# Side-chain swaps in a minibinder for a FERM domain-containing protein

The target is a FERM domain-containing protein from Caenorhabditis japonica.

Target sequence: MSDSAPSRGSEGEALFRQVTSDLSIEERDYFSLCFYDKEEGIRHWLYNDKKILKQLKNLPWEFSFEVKFYPTTPTTIVDDHARYYVFLQLTALLLLR

Starting binder: MSKEQKELRKEFEEIYIELKILRELIKSFKPGPIMEKVAKGLGEALDYYEKISKKKKITKEELKEFKKRIKKALKLIKNDPDFKKLLLSNN

Structure prediction before any mutation:
């Protein structure tokens, strides 16, 4: 967790911008934060334009940073950090298969 | 084609597509000994896929072997403590 966490009333955008800044990712459109309902086994995307508390409700304050949109031609991603994190997530996906 | 065969072929194809995307990403990184080893191992897994995909009937054991070959190649990344530094510092 970074030194500056968003307030409890913050919208998803604040946390998303903090995470992408901490990771040095400029091409942010491929990614999103998400949270998991472990009882239902469901992933929920954290929407940037809504308050975090309203989306989480009773679920834990735990987030994952994941690729939401895989480009069909991944070499079009020019941001080296973005390509790195797409690579890491795809590697993790294949390792879990 | 049986339901089981349809499901096995679907999973083979999904993994193959994911593997192709991953190989394209690897091409975008600067060459180095770790990435060359990973690329070689993934290429060997693709050769296995091409051999098996031609068969009239594939087995769960063949799918398991395909996954095993991919994982073996990808674990080279996991076992290298400098891997993140290598990928990012070359840019």
């Amino acid at each position: 967790m970074s030194d500056s966490a968003p307030s409890r009333g913050s919208e998803g955008e604040a946390l998303f911008r903090q995470v992408t800044s901490d990771l040095s990712i400029e091409e942010r459109d491929y990614f999103s934060l998400c949270f998991y309902d472990k009882e239902e086994g469901i992933r929920h995307w954290l929407y940037n334009d809504k308050k975090i508390l309203k989306q989480l409700k009773n679920l834990p304050w735990e987030f994952s940073f994941e690729v939401k949109f895989y480009p069909t031609t991944p070499t079009t991603i020019v941001d080296d950090h973005a390509r790195y994190y797409v690579f890491l997530q795809l590697t993790a996906l294949l390792l879990l298969r | 084609m049986s339901k089981e065969q349809k499901e096995l072929r679907k999973e083979f194809e999904e993994i193959y597509i994911e593997l192709k995307i991953l190989r394209e990403l690897i091409k975008s990184f600067k060459p180095g000994p770790i990435m060359e080893k990973v690329a070689k191992g993934l290429g060997e897994a693709l050769d296995y896929y091409e051999k098996i995909s031609k068969k009239k009937k594939i087995t769960k054991e063949e799918l398991k072997e395909f996954k095993k070959r991919i994982k073996k190649a990808l674990k080279l990344i996991k076992n290298d403590p400098d891997f993140k530094k290598l990928l990012l510092s070359n840019n």

All structures and binding effects here are computer predictions, not measurements.

## Around the target's Phe87 and Leu94

The first mutant changes binder Phe29 to Leu, Ile70 to Tyr and Leu74 to His. The original residues touch target Phe87, Leu94 and the Thr91/Leu94/Leu95 patch, respectively. The result is a large predicted loss, and the starting design remains the baseline. No reliable binding arrangement emerges. Polar groups may suit this greasy surface poorly, but no single swap can be blamed.

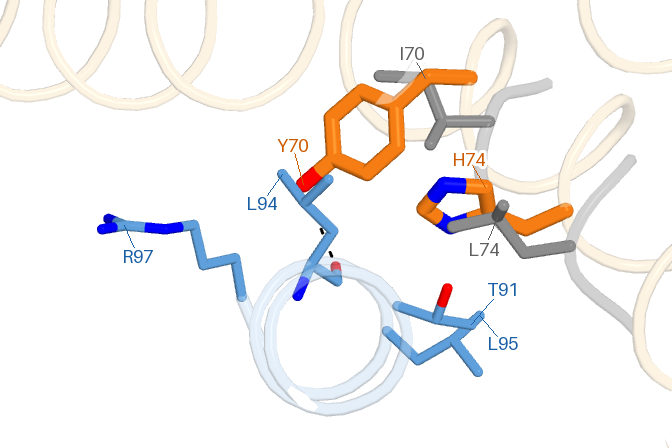
Leu74 to His and Ile70 to Tyr near target Thr91, Leu94, Leu95 and Arg97, with old side chains gray, new ones orange and target residues blue. The close-ups each come from a single predicted structure, whose polar contacts are dashed; the description keeps to bonds found in a majority of the models.

Binder Ile21 to Met is paired with Leu87 to Val. Ile21 rests on target Pro74 and Leu90, and Leu87 on target Tyr84 and Phe87. This mutant is predicted to bind more tightly and becomes the baseline. Met21 keeps both partners and adds target Tyr70, while Val87 retains only Tyr84. Methionine's longer, flexible chain plausibly explains the gain, though the swaps are not tested separately.

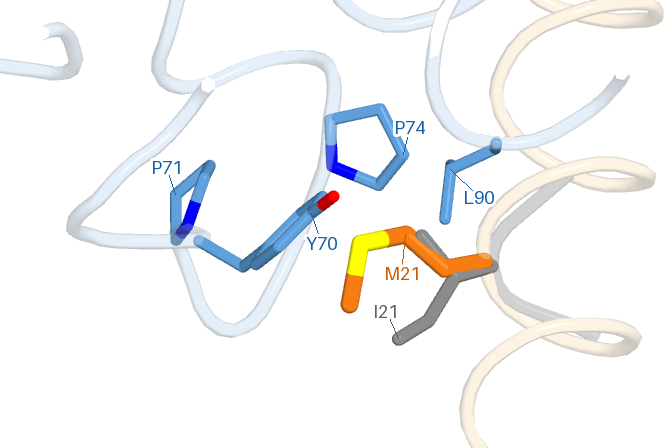
Ile21 to Met beside target Tyr70, Pro71, Pro74 and Leu90.

Next, binder Glu18 goes to Leu, Phe29 to Tyr and Lys71 to Ile. Glu18 lies against target Leu90, Leu93 and Leu94 and forms a salt bridge with Arg97. Phe29 touches target Arg83 and Phe87, while Lys71 touches target Leu95 and hydrogen-bonds to the Arg97 backbone. The combination is computed to be unfavorable. The leucine contacts survive, but both polar links disappear and Tyr29 leaves Phe87; any of these could contribute.

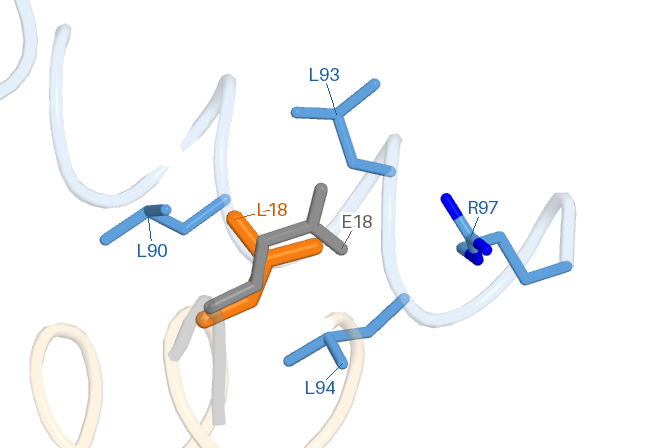
Glu18 to Leu beside target Leu90, Leu93, Leu94 and Arg97.

Binder Leu25, nestled among target Pro74, Arg83, Val86 and Phe87, goes to Phe, while Phe29 goes to His. This mutant is expected to be a much weaker binder. Phe25 trades Phe87 for target Leu90, His29 only grazes Arg83, and binder helix 4 loses contact with target Tyr84. Both positions let go of Phe87, suggesting that covering this ring matters.

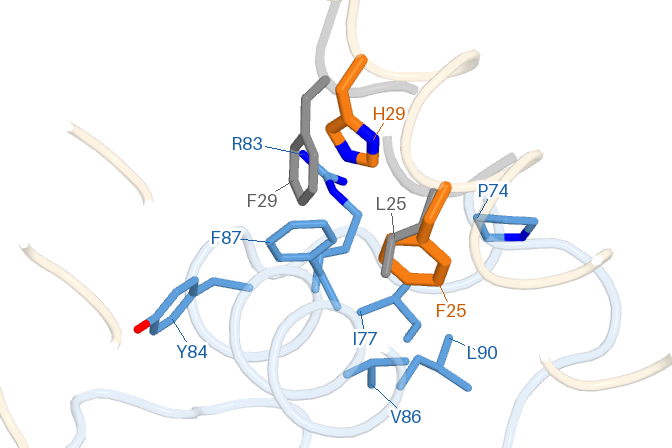
Leu25 to Phe and Phe29 to His among target Pro74, Arg83, Tyr84, Val86, Phe87 and Leu90.

## Between the target's Tyr84 and Arg97

Binder Glu14 to Trp replaces a salt-bridge partner of target Arg97, and Lys84 to Phe replaces a residue leaning on target Tyr84. Predicted binding is about the same, so the baseline stays. Trp14 finds no lasting partner, while Phe84 touches target Tyr84, Phe87 and Leu88. Either the added packing offsets the lost bridge, or neither matters much.

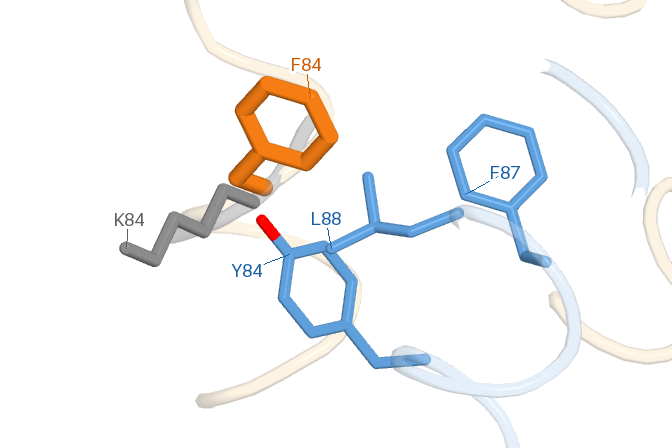
Lys84 to Phe beside target Tyr84, Phe87 and Leu88.

Binder Glu18 to Trp comes with Lys67 to Thr; both old residues contact target Arg97. The pair is predicted to weaken binding. Trp18 touches target Leu93, Leu94 and Arg97, but gives up Leu90 and the salt bridge, and Thr67 makes no stable contact. A bulky neutral ring and a short side chain probably hold the arginine less well.

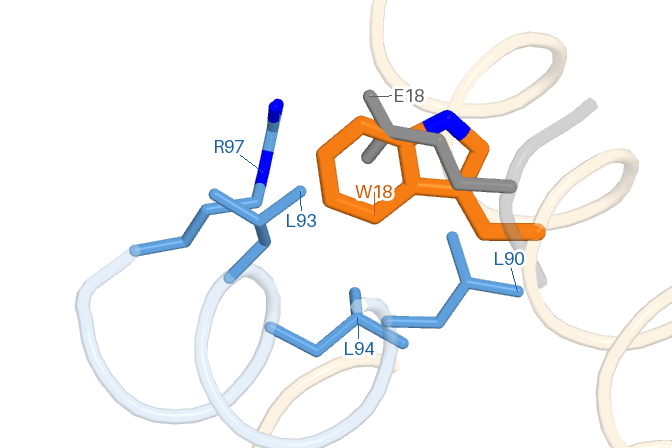
Glu18 to Trp beside target Leu90, Leu93, Leu94 and Arg97.

Another mutant combines binder Glu11 to Asp, Phe29 to Leu and Lys67 to Ala. Glu11 brushes target Arg97, Lys67 rests against it, and Phe29 spans target Arg83 and Phe87. A predicted loss follows. Asp11 drifts out of contact, Ala67 still touches Arg97, and Leu29 keeps only Arg83. Like Tyr and His before it, Leu at position 29 misses Phe87, a possible shared cause.

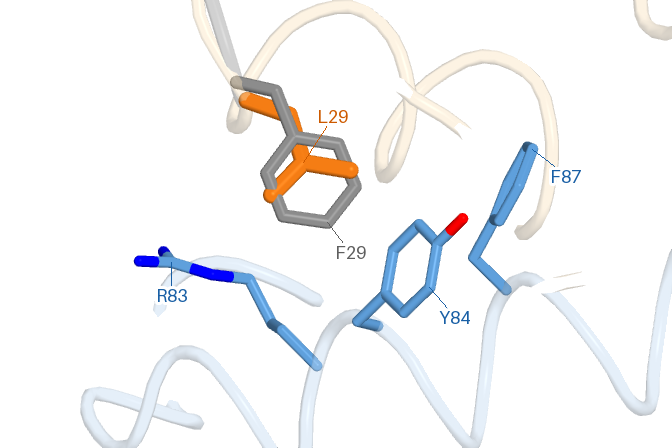
Phe29 to Leu near target Arg83, Tyr84 and Phe87.

## The target's leucine patch and Pro74

Binder Leu19, which skims target Leu94, goes to Val, and Leu74, which sits on target Leu94 and Leu95, goes to Ser. The mutant is predicted to bind far more weakly, and no dependable complex is modelled. As with His, a polar residue at position 74 accompanies the collapse, suggesting that the patch needs hydrophobic cover.

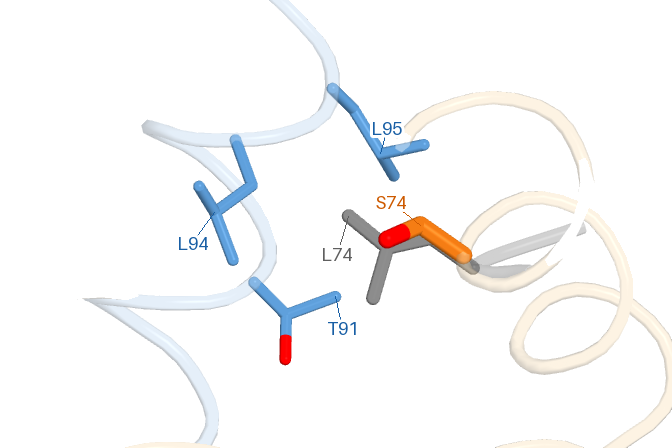
Leu74 to Ser facing target Thr91, Leu94 and Leu95.

Binder Met21 to Thr is combined with Ser28 to Glu. Met21 spans target Tyr70, Pro74 and Leu90, while Ser28 lightly touches target Thr75 and Arg83. These swaps are computed to be unfavorable. Glu28 lies against Arg83 without forming a salt bridge, and Thr21 no longer reaches Tyr70. The shorter chain at position 21 may be responsible, although contacts shift elsewhere too.

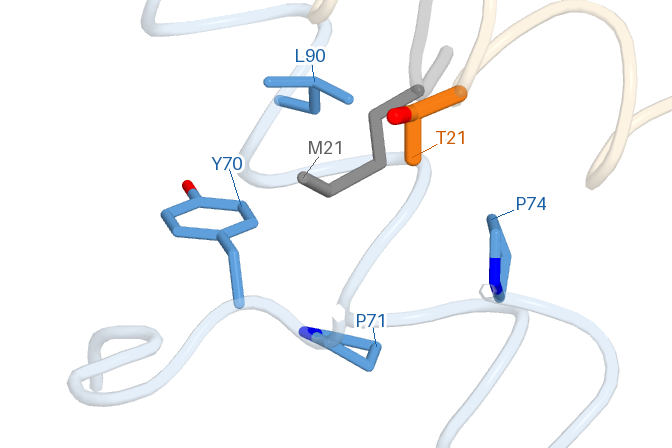
Met21 to Thr beside target Tyr70, Pro71, Pro74 and Leu90.

Binder Leu22 to Ala comes with Arg69 to Met and Leu86 to Glu. Only Leu22 has lasting target contacts, with Phe87, Leu90 and Leu94. This mutant is expected to be a stronger binder and becomes the baseline, carrying all three swaps forward. Ala22 keeps Phe87 and Leu90, and the other two still lack stable partners. Binder Phe29 gains target Tyr84, and binder Lys84 hydrogen-bonds to target Tyr85. A smaller residue may let the helices settle closer, but the distant swaps could also contribute.

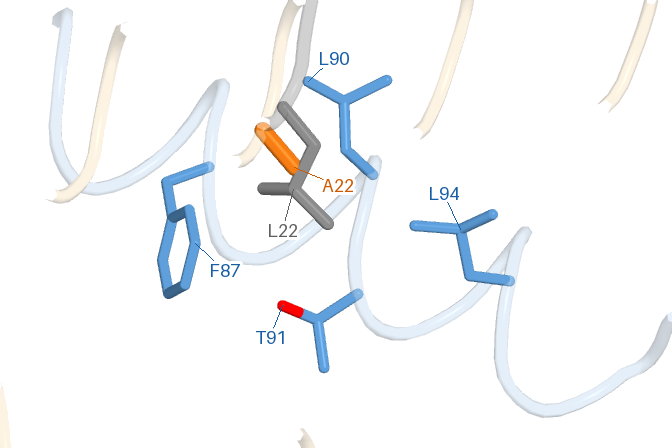
Leu22 to Ala facing target Phe87, Leu90, Thr91 and Leu94.

Next come binder Leu19 to Glu, Lys67 to Tyr and Lys84 to Leu. Leu19 grazes target Leu94, Lys67 touches target Arg97, and Lys84 engages target Tyr84 and Tyr85. The outcome is a predicted loss. Glu19 remains marginal, and Tyr67 touches Leu94 and Arg97, hydrogen-bonding to both backbones. However, Leu84 loses the Tyr85 bond, and binder Glu14 and Lys71 lose their polar links to Arg97. The new bonds apparently fail to compensate.

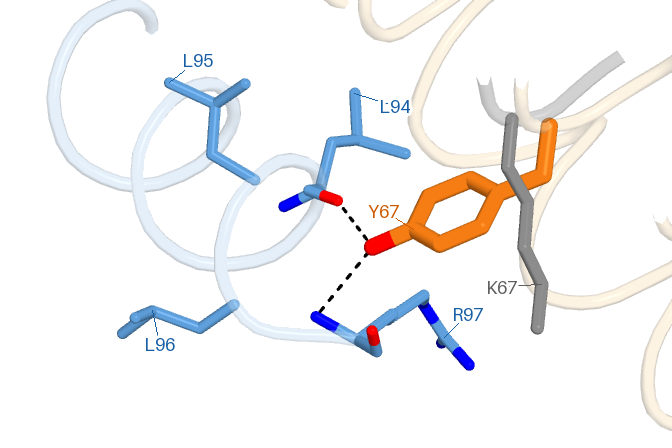
Lys67 to Tyr beside target Leu94, Leu95, Leu96 and Arg97.

Binder Leu19 to Tyr, Met21 to Val and Ala22 to Tyr alter residues facing target Leu94, Tyr70/Pro74/Leu90 and Phe87/Leu90, respectively. Together they are predicted to weaken binding sharply. Tyr22 adds target Leu94 and a hydrogen bond to Thr91, but Tyr19 and Val21 make only faint contact. Binder Glu18, Leu25 and Ile70 each lose a partner, as though the large ring at position 22 props the interface open.

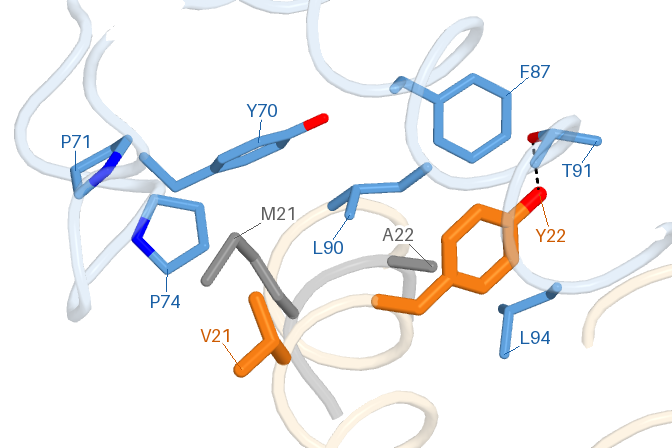
Ala22 to Tyr and Met21 to Val near target Tyr70, Pro74, Phe87, Leu90, Thr91 and Leu94.

Binder Met21, on target Tyr70, Pro74 and Leu90, goes to Glu, while Leu74, on target Thr91, Leu94 and Leu95, goes to Ile. The mutant is predicted to bind more weakly. Ile74 preserves its contacts, whereas Glu21 merely brushes Leu90. A charge in this nonpolar site is the likelier cause.

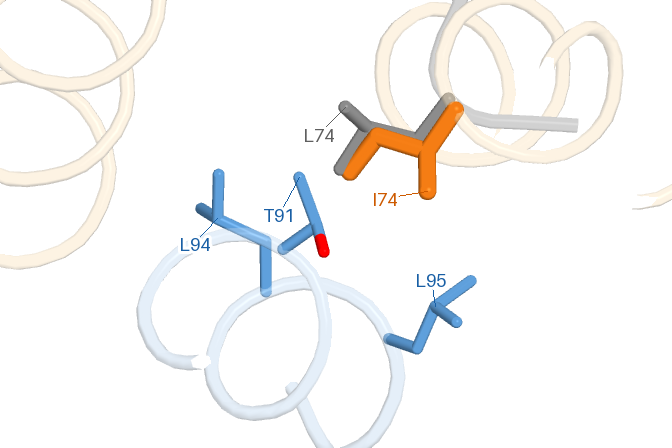
Leu74 to Ile facing target Thr91, Leu94 and Leu95.

## The rim and the target's Phe87 face

Binder Glu18 to Leu returns, now with Ile26 to Leu and Ser89 to Lys. Glu18 touches target Leu90 and Leu94 and pairs with Arg97, Ile26 touches target Phe87, and Ser89 has no stable partner. Computed binding is essentially unchanged, and the baseline stands. Leu18 meets target Leu93 and Leu94, Leu26 keeps Phe87, and Lys89 stays free. Binder Glu11 now bridges to Arg97, perhaps covering for Glu18.

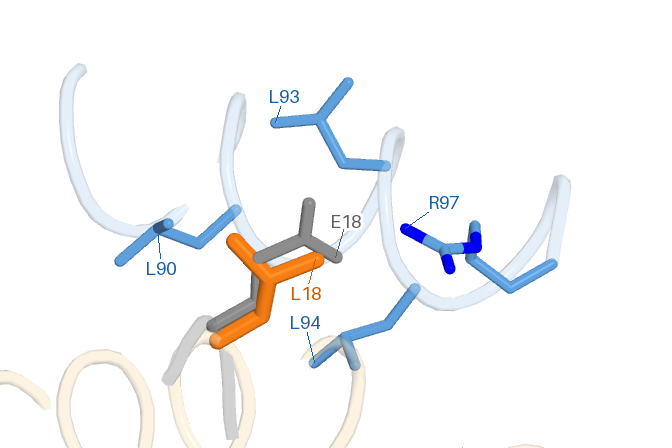
Glu18 to Leu near target Leu90, Leu93, Leu94 and Arg97.

Binder Lys56 to Gly, Ala73 to Gln and Leu76 to Ile all involve residues without lasting target contact. The mutant is predicted to be neutral and is not kept. The replacements do not engage the target either, which likely explains the tolerance.

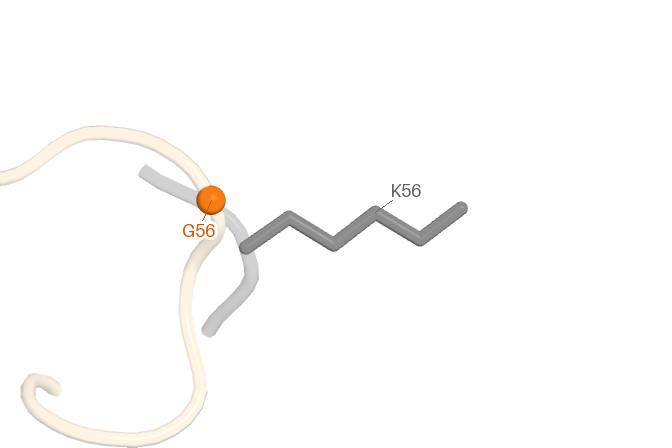
Lys56 to Gly, with no target residue near enough to draw.

Binder Ile26 to Leu and Ile77 to Val change two neighbors of target Phe87. No clear change in binding is expected, and the baseline stays. Both still touch the ring, so similar aliphatic side chains seem sufficient here.

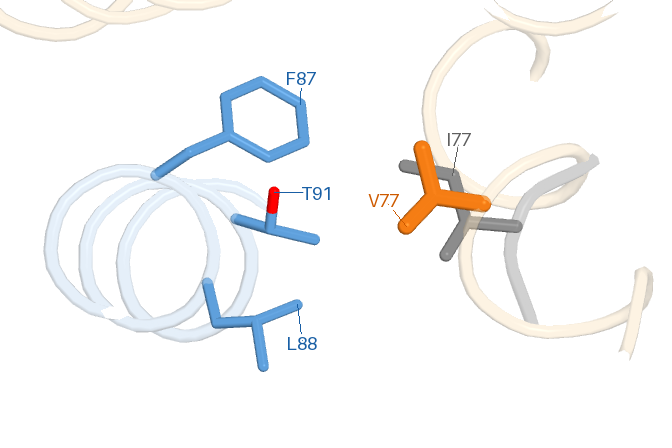
Ile77 to Val beside target Phe87, Leu88 and Thr91.

Binder Glu14 goes to Leu, Leu25 to Ile and Ile70 to Ala. Glu14 pairs with target Arg97, Leu25 sits among target Pro74, Arg83, Val86 and Phe87, and Ile70 touches target Leu94. Predicted binding again holds level. Leu14 rests against Arg97, and Ile25 keeps every partner. Ala70 loses Leu94, but binder Leu19 moves onto it, possibly compensating.

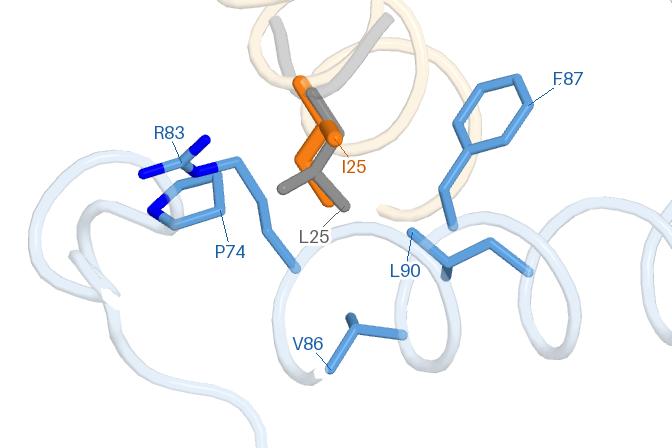
Leu25 to Ile among target Pro74, Arg83, Val86, Phe87 and Leu90.

## What the target wants

The best design carries Ile21 to Met, Leu22 to Ala, Arg69 to Met, Leu86 to Glu and Leu87 to Val. It is predicted to bind far more tightly than the start, with a confidently modelled interface.

Final binder: MSKEQKELRKEFEEIYIELKMARELIKSFKPGPIMEKVAKGLGEALDYYEKISKKKKITKEELKEFKKMIKKALKLIKNDPDFKKEVLSNN

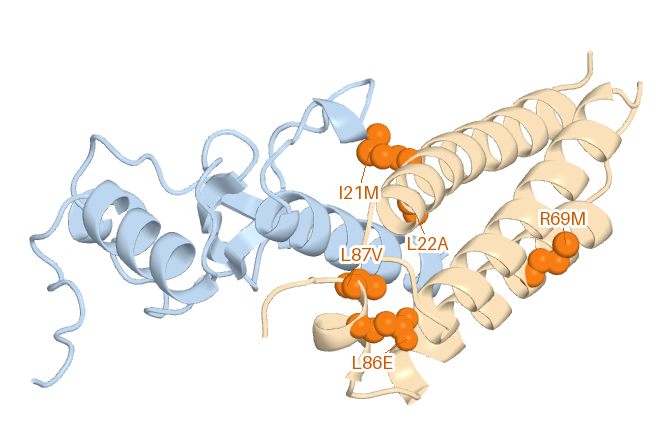
The final complex, with the target pale blue, the binder pale orange and side chains that differ from the start as orange spheres.

Every mutant combines swaps, so single-position preferences are inferences. The predictions favor close hydrophobic cover of the target's Phe87 and its Leu90, Leu94 and Leu95. On the binder, that means Leu or Ile at 25, Phe at 29, Leu at 74 and aliphatic residues at 26 and 77. They also favor a long, flexible Met at 21, reaching target Tyr70, and a small Ala at 22.

At the rim, they favor an acidic partner for target Arg97, usually binder Glu18, with Lys67 and Lys71 alongside and Lys84 near target Tyr85. Glu14 appears replaceable. The predictions argue against polar residues at binder positions 21 and 74, bulky rings at 22 and 25, and extra contacts that displace existing ones.